# Side-chain changes in a minibinder against the Chb operon repressor

The surface that this minibinder covered on the Chb operon repressor of Enterobacterales was mostly helical. A proline, several isoleucines and a phenylalanine formed a hydrophobic strip, bordered by polar and charged side chains. The 66-residue binder lay against it with two helices and their connecting loop.

Target sequence: MTLSAKSQEYLTRATQRYYGKTPMQIINEIRINFAKKQLEMTNYSVTDIAFEAGYSSPSLFIKTFKKLTSFTPKSYRKKLTEFNQ

Starting binder: MSEEEREREKARKLMLQLKNLVEFFEAKHRRNPNAGYFDEEFLEKLARAREFVEEFEEEERELAAQ

Predicted complex (target, then binder):
């Protein structure tokens, strides 16, 4: 029994019921979904939103947000303003 | 420590991170249940994550009983 295959099988079995996602993917989706709503609904700073979403630093938040949404948090908020007008 | 044990520990650590996040937002929701960012979509995601954590913990208990 290979150790890497066993670990991958273990994680895959544990995630299979929930869209084939890893625990880290699920974590990031929850945090970013929360952050999107904060950007839409409030005028809180990007820094405040990062900490409210459970990130340890604004830098990590911004990097992750851009990776998942294709926008920085600032750009995302600006896009919403332009779209809704 | 064998590679298998190392990989199992990585999996447990990731699941603990997810559990901690779920608890973080559940506590936030209890403190402010009517905040607009706790909409149906978000609460559904949180509930699915809670179920995933619970299923993982159940599988761990079953493995320990073998």
């Amino acid at each position: 029994m290979t150790l890497s295959a066993k670990s991958q099988e273990y994680l895959t079995r544990a995630t299979q019921r929930y869209y084939g996602k890893t625990p880290m993917q699920i974590i990031n989706e929850i945090r970013i979904n929360f952050a999107k709503k904060q950007l839409e609904m409030t005028n809180y700073s990007v820094t405040d939103i990062a900490f409210e979403a459970g990130y340890s630093s604004p830098s990590l938040f911004i990097k992750t947000f851009k990776k998942l949404t294709s926008f920085t948090p600032k750009s995302y908020r600006k896009k919403l303003t332009e779209f809704n007008q | 420590m064998s590679e298998e044990e190392r990989e199992r520990e990585k999996a447990r650590k990731l699941m603990l991170q997810l559990k901690n996040l779920v608890e973080f937002f559940e506590a936030k929701h209890r403190r402010n249940p009517n905040a607009g960012y706790f909409d149906e979509e978000f609460l559904e995601k949180l509930a699915r994550a809670r179920e995933f954590v619970e299923e993982f913990e159940e599988e761990e208990r079953e493995l320990a009983a073998q």

All structures and outcomes here were computed, and none rests on a binding measurement. Each variant was made from, and compared with, the best design so far, called the reference.

## 1. Leu21Phe + Asp39Phe

Leu21Phe + Asp39Phe ranked lower than the starting design and was dropped. In the binder's first helix, Phe21 touched the same target residues as leucine had: Ile27, Ile30 and Arg31. However, the pose shifted and neighbouring contacts disappeared. In the loop, Phe39 still lay against target Lys37 but could not replace the aspartate's salt bridge. Extra bulk, lost charge or both may have been responsible.

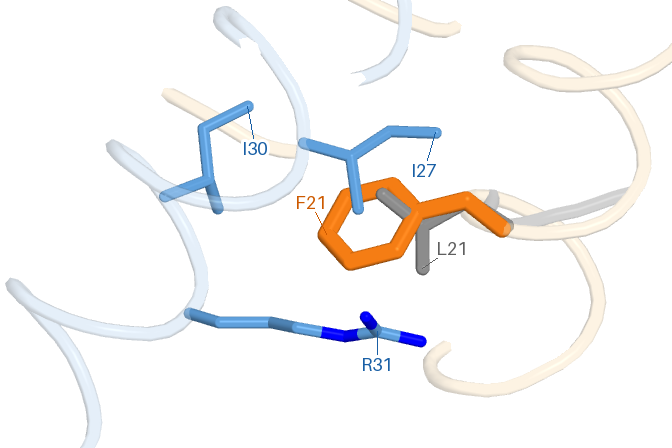
Leu21Phe is shown with the old binder laid onto the new pose, the old side chain gray, the new one orange and target Ile27, Ile30 and Arg31 blue. These views use one predicted model apiece and draw its polar contacts as dashes; only those that persist from model to model count as bonds in the text.

## 2. Arg48Leu + Glu60Met

With Arg48Leu + Glu60Met, predicted affinity was essentially unchanged, and the reference stayed. Both changes lay in the second helix. Leu48 rested on target Tyr18, which arginine had only grazed, while position 60 made no lasting target contact in either form. The added hydrophobic contact brought no evident net benefit.

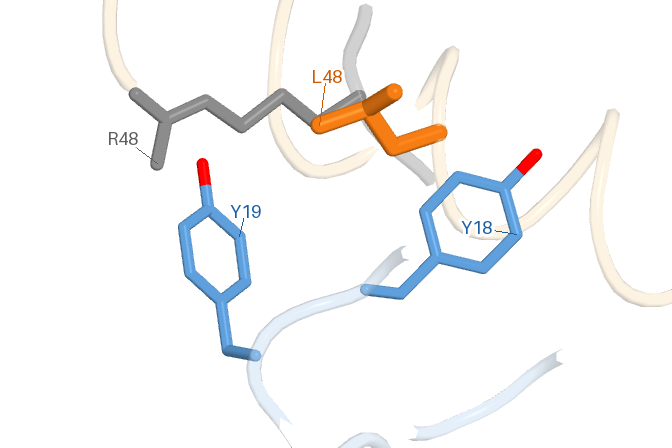
Arg48Leu is shown beside target Tyr18 and Tyr19.

## 3. Phe42His

Phe42His underperformed in silico and was set aside. From the second helix, phenylalanine had covered target Ile30 and Phe34, whereas the smaller, more polar histidine met Asn33 instead. Binder Glu41 also lost its hydrogen bond to target Asn33 and its salt bridge to Lys37. Uncovering part of the hydrophobic strip probably contributed to the decline.

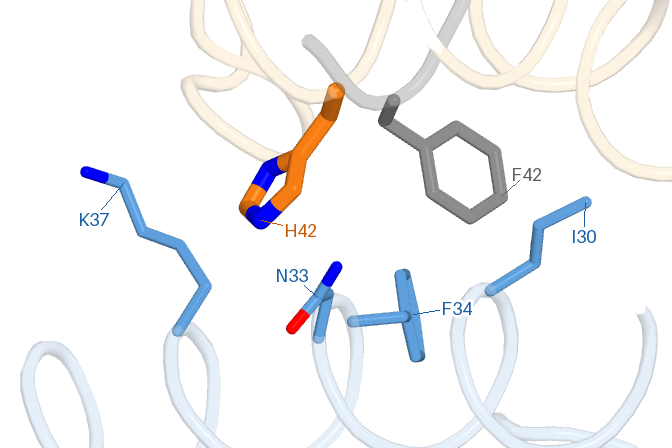
Phe42His appears with target Ile30, Asn33, Phe34 and Lys37.

## 4. Leu14Ser

Leu14Ser was predicted to boost binding and became the reference. This first-helix position touched target Pro23 both before and after the change, so the contacts did not explain the gain. A small side chain may simply have fitted more easily beside the rigid proline ring.

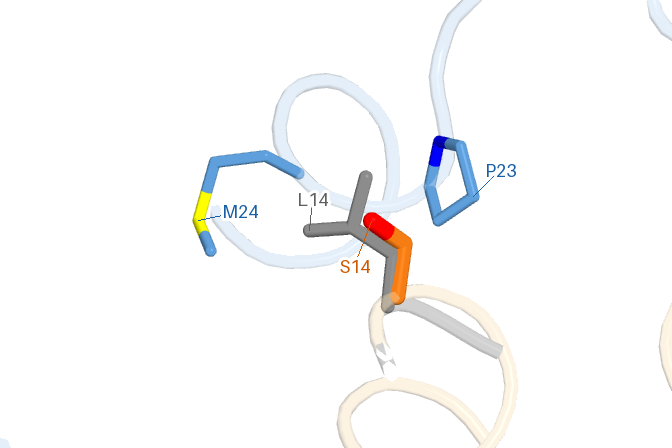
Leu14Ser is drawn near target Pro23 and Met24.

## 5. Phe52Val

Phe52Val ranked about level with the reference and was not kept. In the second helix, phenylalanine had contacted target Tyr18 and Ile26. Valine retained Tyr18 and exchanged Ile26 for Ala14 and Thr15, suggesting that this patch allowed more than one packing arrangement.

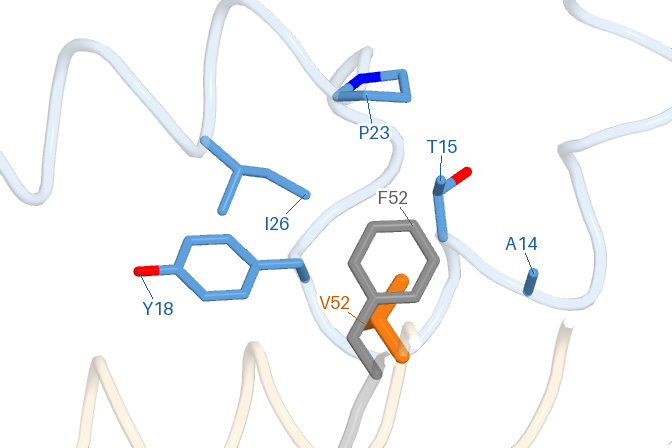
Phe52Val is shown among target Ala14, Thr15, Tyr18, Pro23 and Ile26.

## 6. Gly36Val + Glu41His

Gly36Val + Glu41His made little difference to predicted binding, leaving the reference in place. In the loop, valine settled against target Met41, which glycine had hardly reached. In the second helix, histidine gave up the glutamate's salt bridge to target Lys37 and only brushed Asn33. A gain and a loss may have cancelled, or neither may have mattered much.

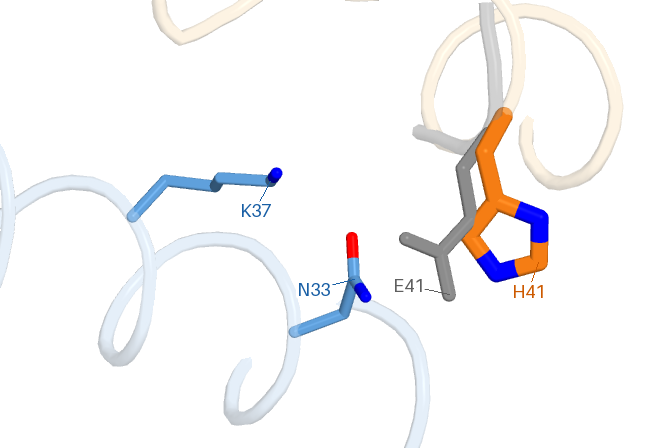
Glu41His appears beside target Asn33 and Lys37.

## 7. Lys45Glu

With Lys45Glu, predicted affinity increased, and the change was carried forward. Lysine in the second helix had leaned on target Asn33. Glutamate hydrogen-bonded to that residue and also reached Ile30. Elsewhere, binder Tyr37 gained contact with target Thr42, and binder Phe42 with target Lys37. These additions apparently outweighed the cost of placing a negative charge near target Glu29.

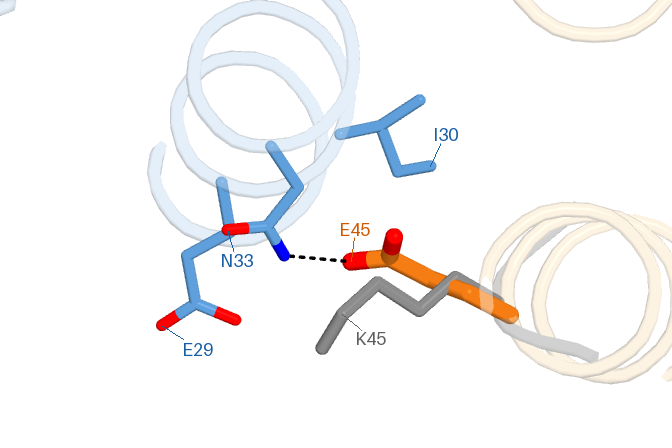
Lys45Glu is drawn with target Glu29, Ile30 and Asn33.

## 8. Glu4Ser + Phe42Tyr

Glu4Ser + Phe42Tyr was predicted to diminish binding and was dropped. Position 4, in the first helix, had no persistent target contact either way. Tyr42 still touched target Phe34 and Lys37 and added Asn33, but traded packing against Ile30 for a hydrogen bond to its backbone. As with histidine, a polar group may have suited this site poorly, although the tyrosine was not tested alone.

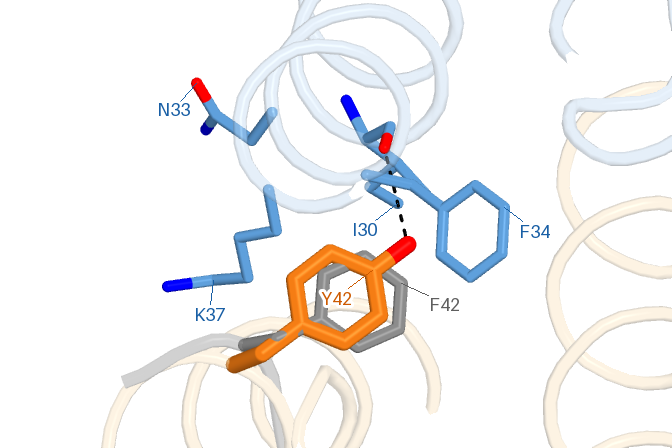
Phe42Tyr is shown against target Ile30, Asn33, Phe34 and Lys37.

## 9. Phe25Ser

Phe25Ser ranked far lower, so the reference stood. The first-helix phenylalanine had spanned target Ile30, Phe34 and Ala53. With serine, the binder could not be placed reliably, leaving no new contacts to interpret. The ring was probably a central anchor that a small polar side chain could not replace.

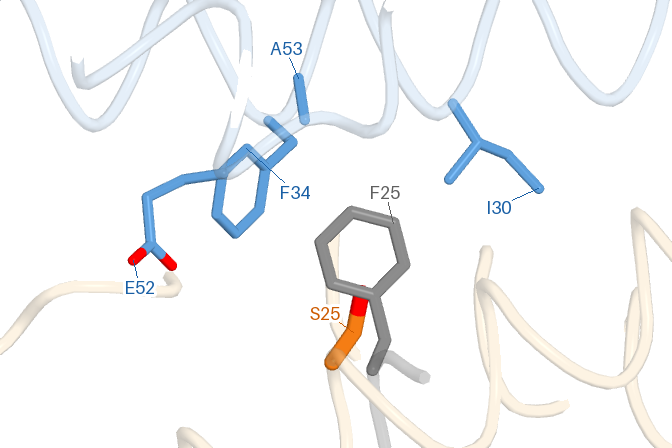
Phe25Ser appears with target Ile30, Phe34, Glu52 and Ala53.

## 10. Tyr37Ser

Tyr37Ser performed much like the reference in silico and was not adopted. The loop tyrosine had lain across target Phe34, Gln38 and Thr42. Serine kept contact with Phe34 and hydrogen-bonded to Gln38, which may have compensated for the missing ring.

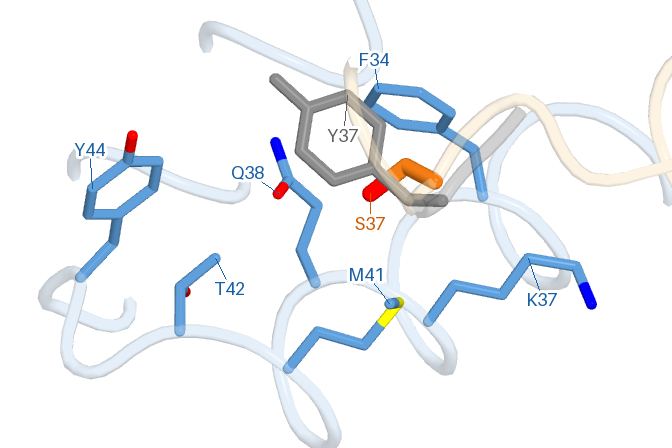
Tyr37Ser is drawn among target Phe34, Lys37, Gln38, Met41, Thr42 and Tyr44.

## 11. Leu21Tyr

After Leu21Tyr, predicted affinity decreased sharply, and leucine was retained. Tyrosine kept the contacts with target Ile27, Ile30 and Arg31, even adding hydrogen bonds to Arg31 and the Ala53 backbone. However, binder Arg48 and Ala49 lost backbone hydrogen bonds with target Tyr18. Both variants with a ring at position 21 fared worse, suggesting a site too confined for aromatic bulk.

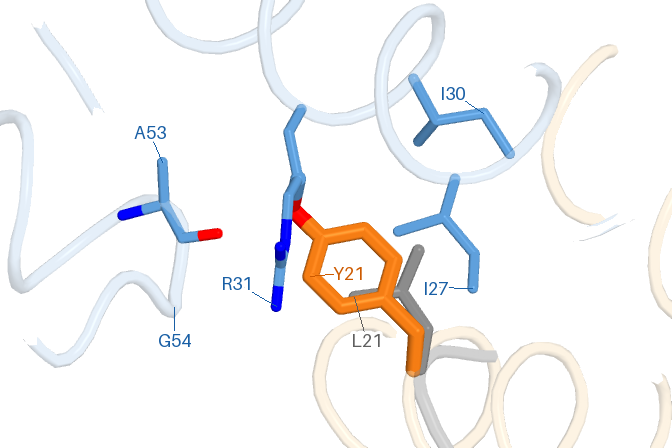
Leu21Tyr is shown with target Ile27, Ile30, Arg31, Ala53 and Gly54, the old binder laid onto the new pose.

## 12. Ala11Met + Phe52Tyr

Ala11Met + Phe52Tyr outperformed the reference in silico and replaced it. In the first helix, alanine had touched target Leu11, whereas the longer methionine reached Pro23. Tyr52 stayed on target Tyr18 and Ile26 but left Ala14. Binder Glu55 gained a hydrogen bond to target Thr15, and binder Glu45 no longer sat close to the like charge of target Glu29, though binder Arg48 now approached target Arg17. The overall fit may have improved, but neither change could be credited alone.

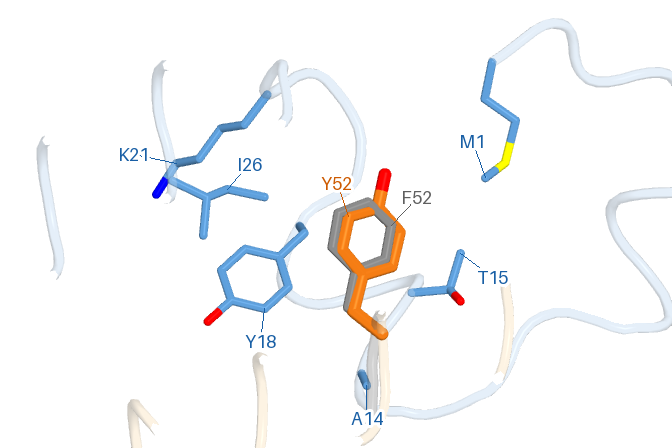
Phe52Tyr appears with target residues including Ala14, Thr15, Tyr18 and Ile26, the old binder laid onto the new pose.

## 13. Phe24Asp + Phe42Lys

Phe24Asp + Phe42Lys ranked lower and was discarded. In the first helix, Phe24 had covered target Glu52 and Gly54, while aspartate held no stable contact. Lys42 left target Ile30, Phe34 and Lys37 for Asn33, and binder Glu41 lost its salt bridge. Both changes replaced a broad nonpolar face with a charge, so either could have contributed.

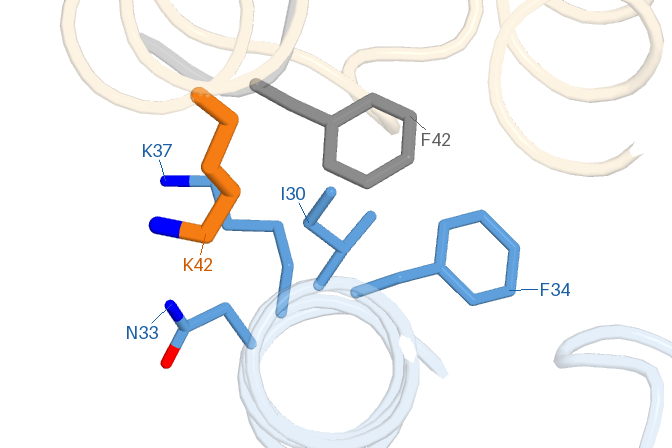
Phe42Lys is drawn beside target Ile30, Asn33, Phe34 and Lys37.

## 14. Leu18Ser + Glu59Trp

Leu18Ser + Glu59Trp was predicted to diminish binding greatly and was not kept. First-helix Leu18 had nestled against target Ile26 and Ile27, but serine only skimmed Pro23, Met24 and Ile27. In the second helix, Trp59 met target Ser7 and Tyr10, where glutamate had grazed Met1. The pose also shifted. Lost hydrophobic packing was a plausible cause, though the bulky tryptophan could not be excluded.

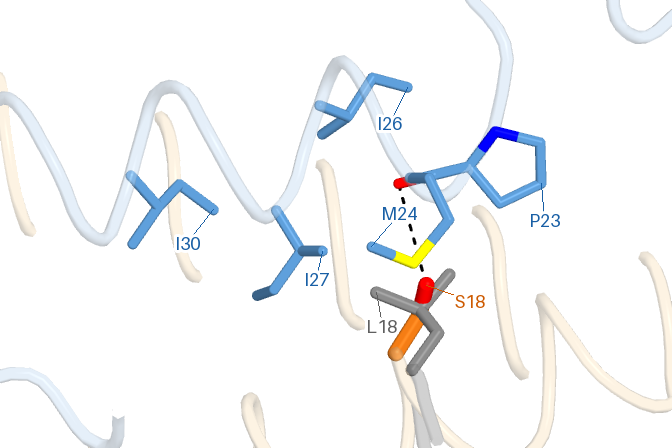
Leu18Ser is shown near target Pro23, Met24, Ile26, Ile27 and Ile30.

## 15. Leu18Phe

Leu18Phe underperformed in silico by a wide margin, and the reference remained. The ring kept leucine's contacts with target Ile26 and Ile27 and added Ile30, while binder Glu55 lost its hydrogen bond to target Thr15. The contacts alone did not explain so large a drop. A rigid, flat ring may have fitted poorly among branched isoleucines.

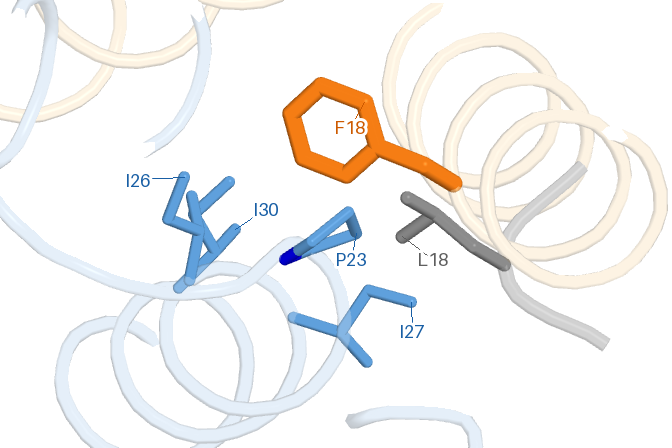
Leu18Phe appears against target Pro23, Ile26, Ile27 and Ile30.

## 16. Leu18Met + Glu51Asp

For Leu18Met + Glu51Asp, predicted affinity held roughly steady, and neither change was adopted. Methionine preserved the contacts with target Ile26 and Ile27 and added Pro23. In the second helix, Asp51 lost only a marginal contact with target Ala14. A flexible nonpolar chain of about leucine's size seemed acceptable at position 18.

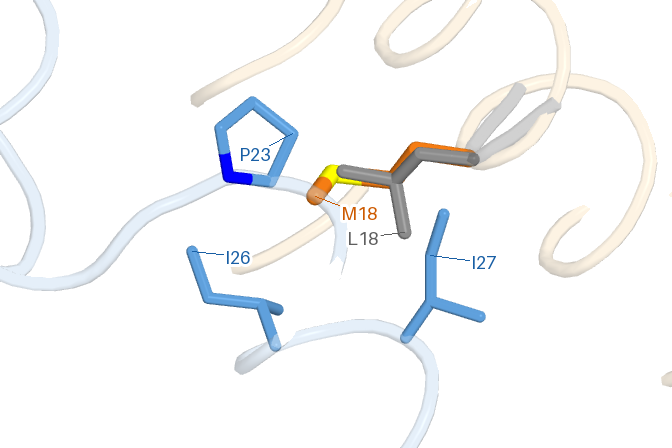
Leu18Met is drawn with target Pro23, Ile26 and Ile27.

## 17. Glu45Ile

Glu45Ile ranked lower, so glutamate stayed. Isoleucine touched target Glu29, Ile30 and Asn33, but its side chain could not hydrogen-bond to Asn33. The pose shifted, and the binder's loop lost some contacts. Glutamate had now outranked both lysine and isoleucine, consistent with a preference for a hydrogen-bond acceptor here.

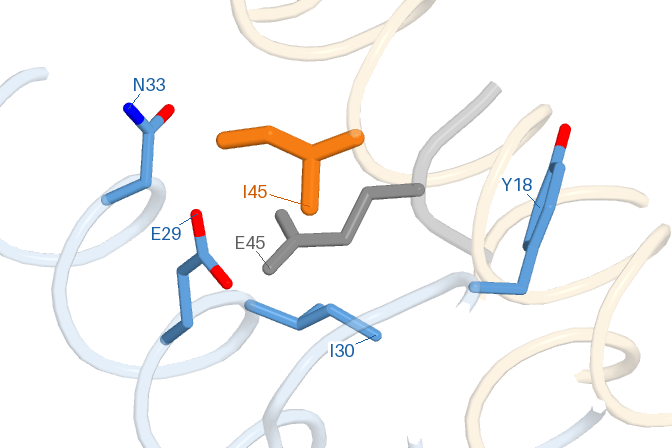
Glu45Ile is shown beside target Tyr18, Glu29, Ile30 and Asn33.

## The final design and what the target wants

The best design was variant 12, which carried Ala11Met + Leu14Ser + Lys45Glu + Phe52Tyr. It ranked far higher than the start, and its interface was predicted with confidence.

Final binder: MSEEEREREKMRKSMLQLKNLVEFFEAKHRRNPNAGYFDEEFLEELARAREYVEEFEEEERELAAQ

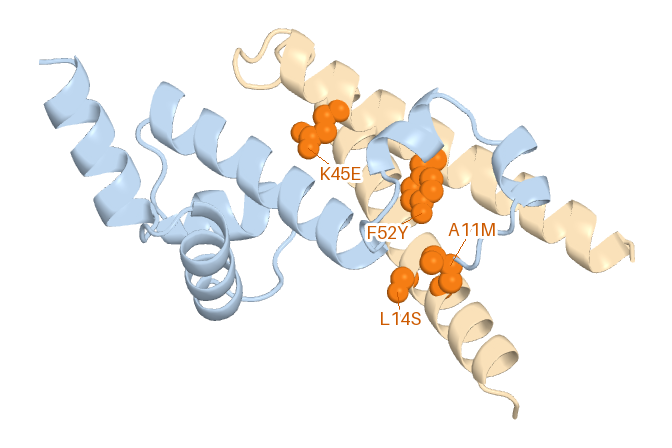
The whole final complex is shown with the target pale blue, the binder pale orange and the side chains that differ from the start as orange spheres.

The predictions favored a closely fitted nonpolar core over target Ile26, Ile27, Ile30 and Phe34. On the binder, that meant leucine or methionine at 18, leucine at 21, and phenylalanine at 25 and 42. Around this core, they favored a small serine at 14 beside target Pro23, glutamate at 45 to accept a hydrogen bond from target Asn33, and the binder pair Met11 and Tyr52. Binder positions 37 and 52 tolerated smaller side chains.

The predictions argued against aromatic rings at binder positions 18 and 21, and against polar replacements at 25, 42 and probably 18. Across the hydrophobic strip, matching side-chain size and shape appeared to matter more for predicted binding than adding contacts or hydrogen bonds.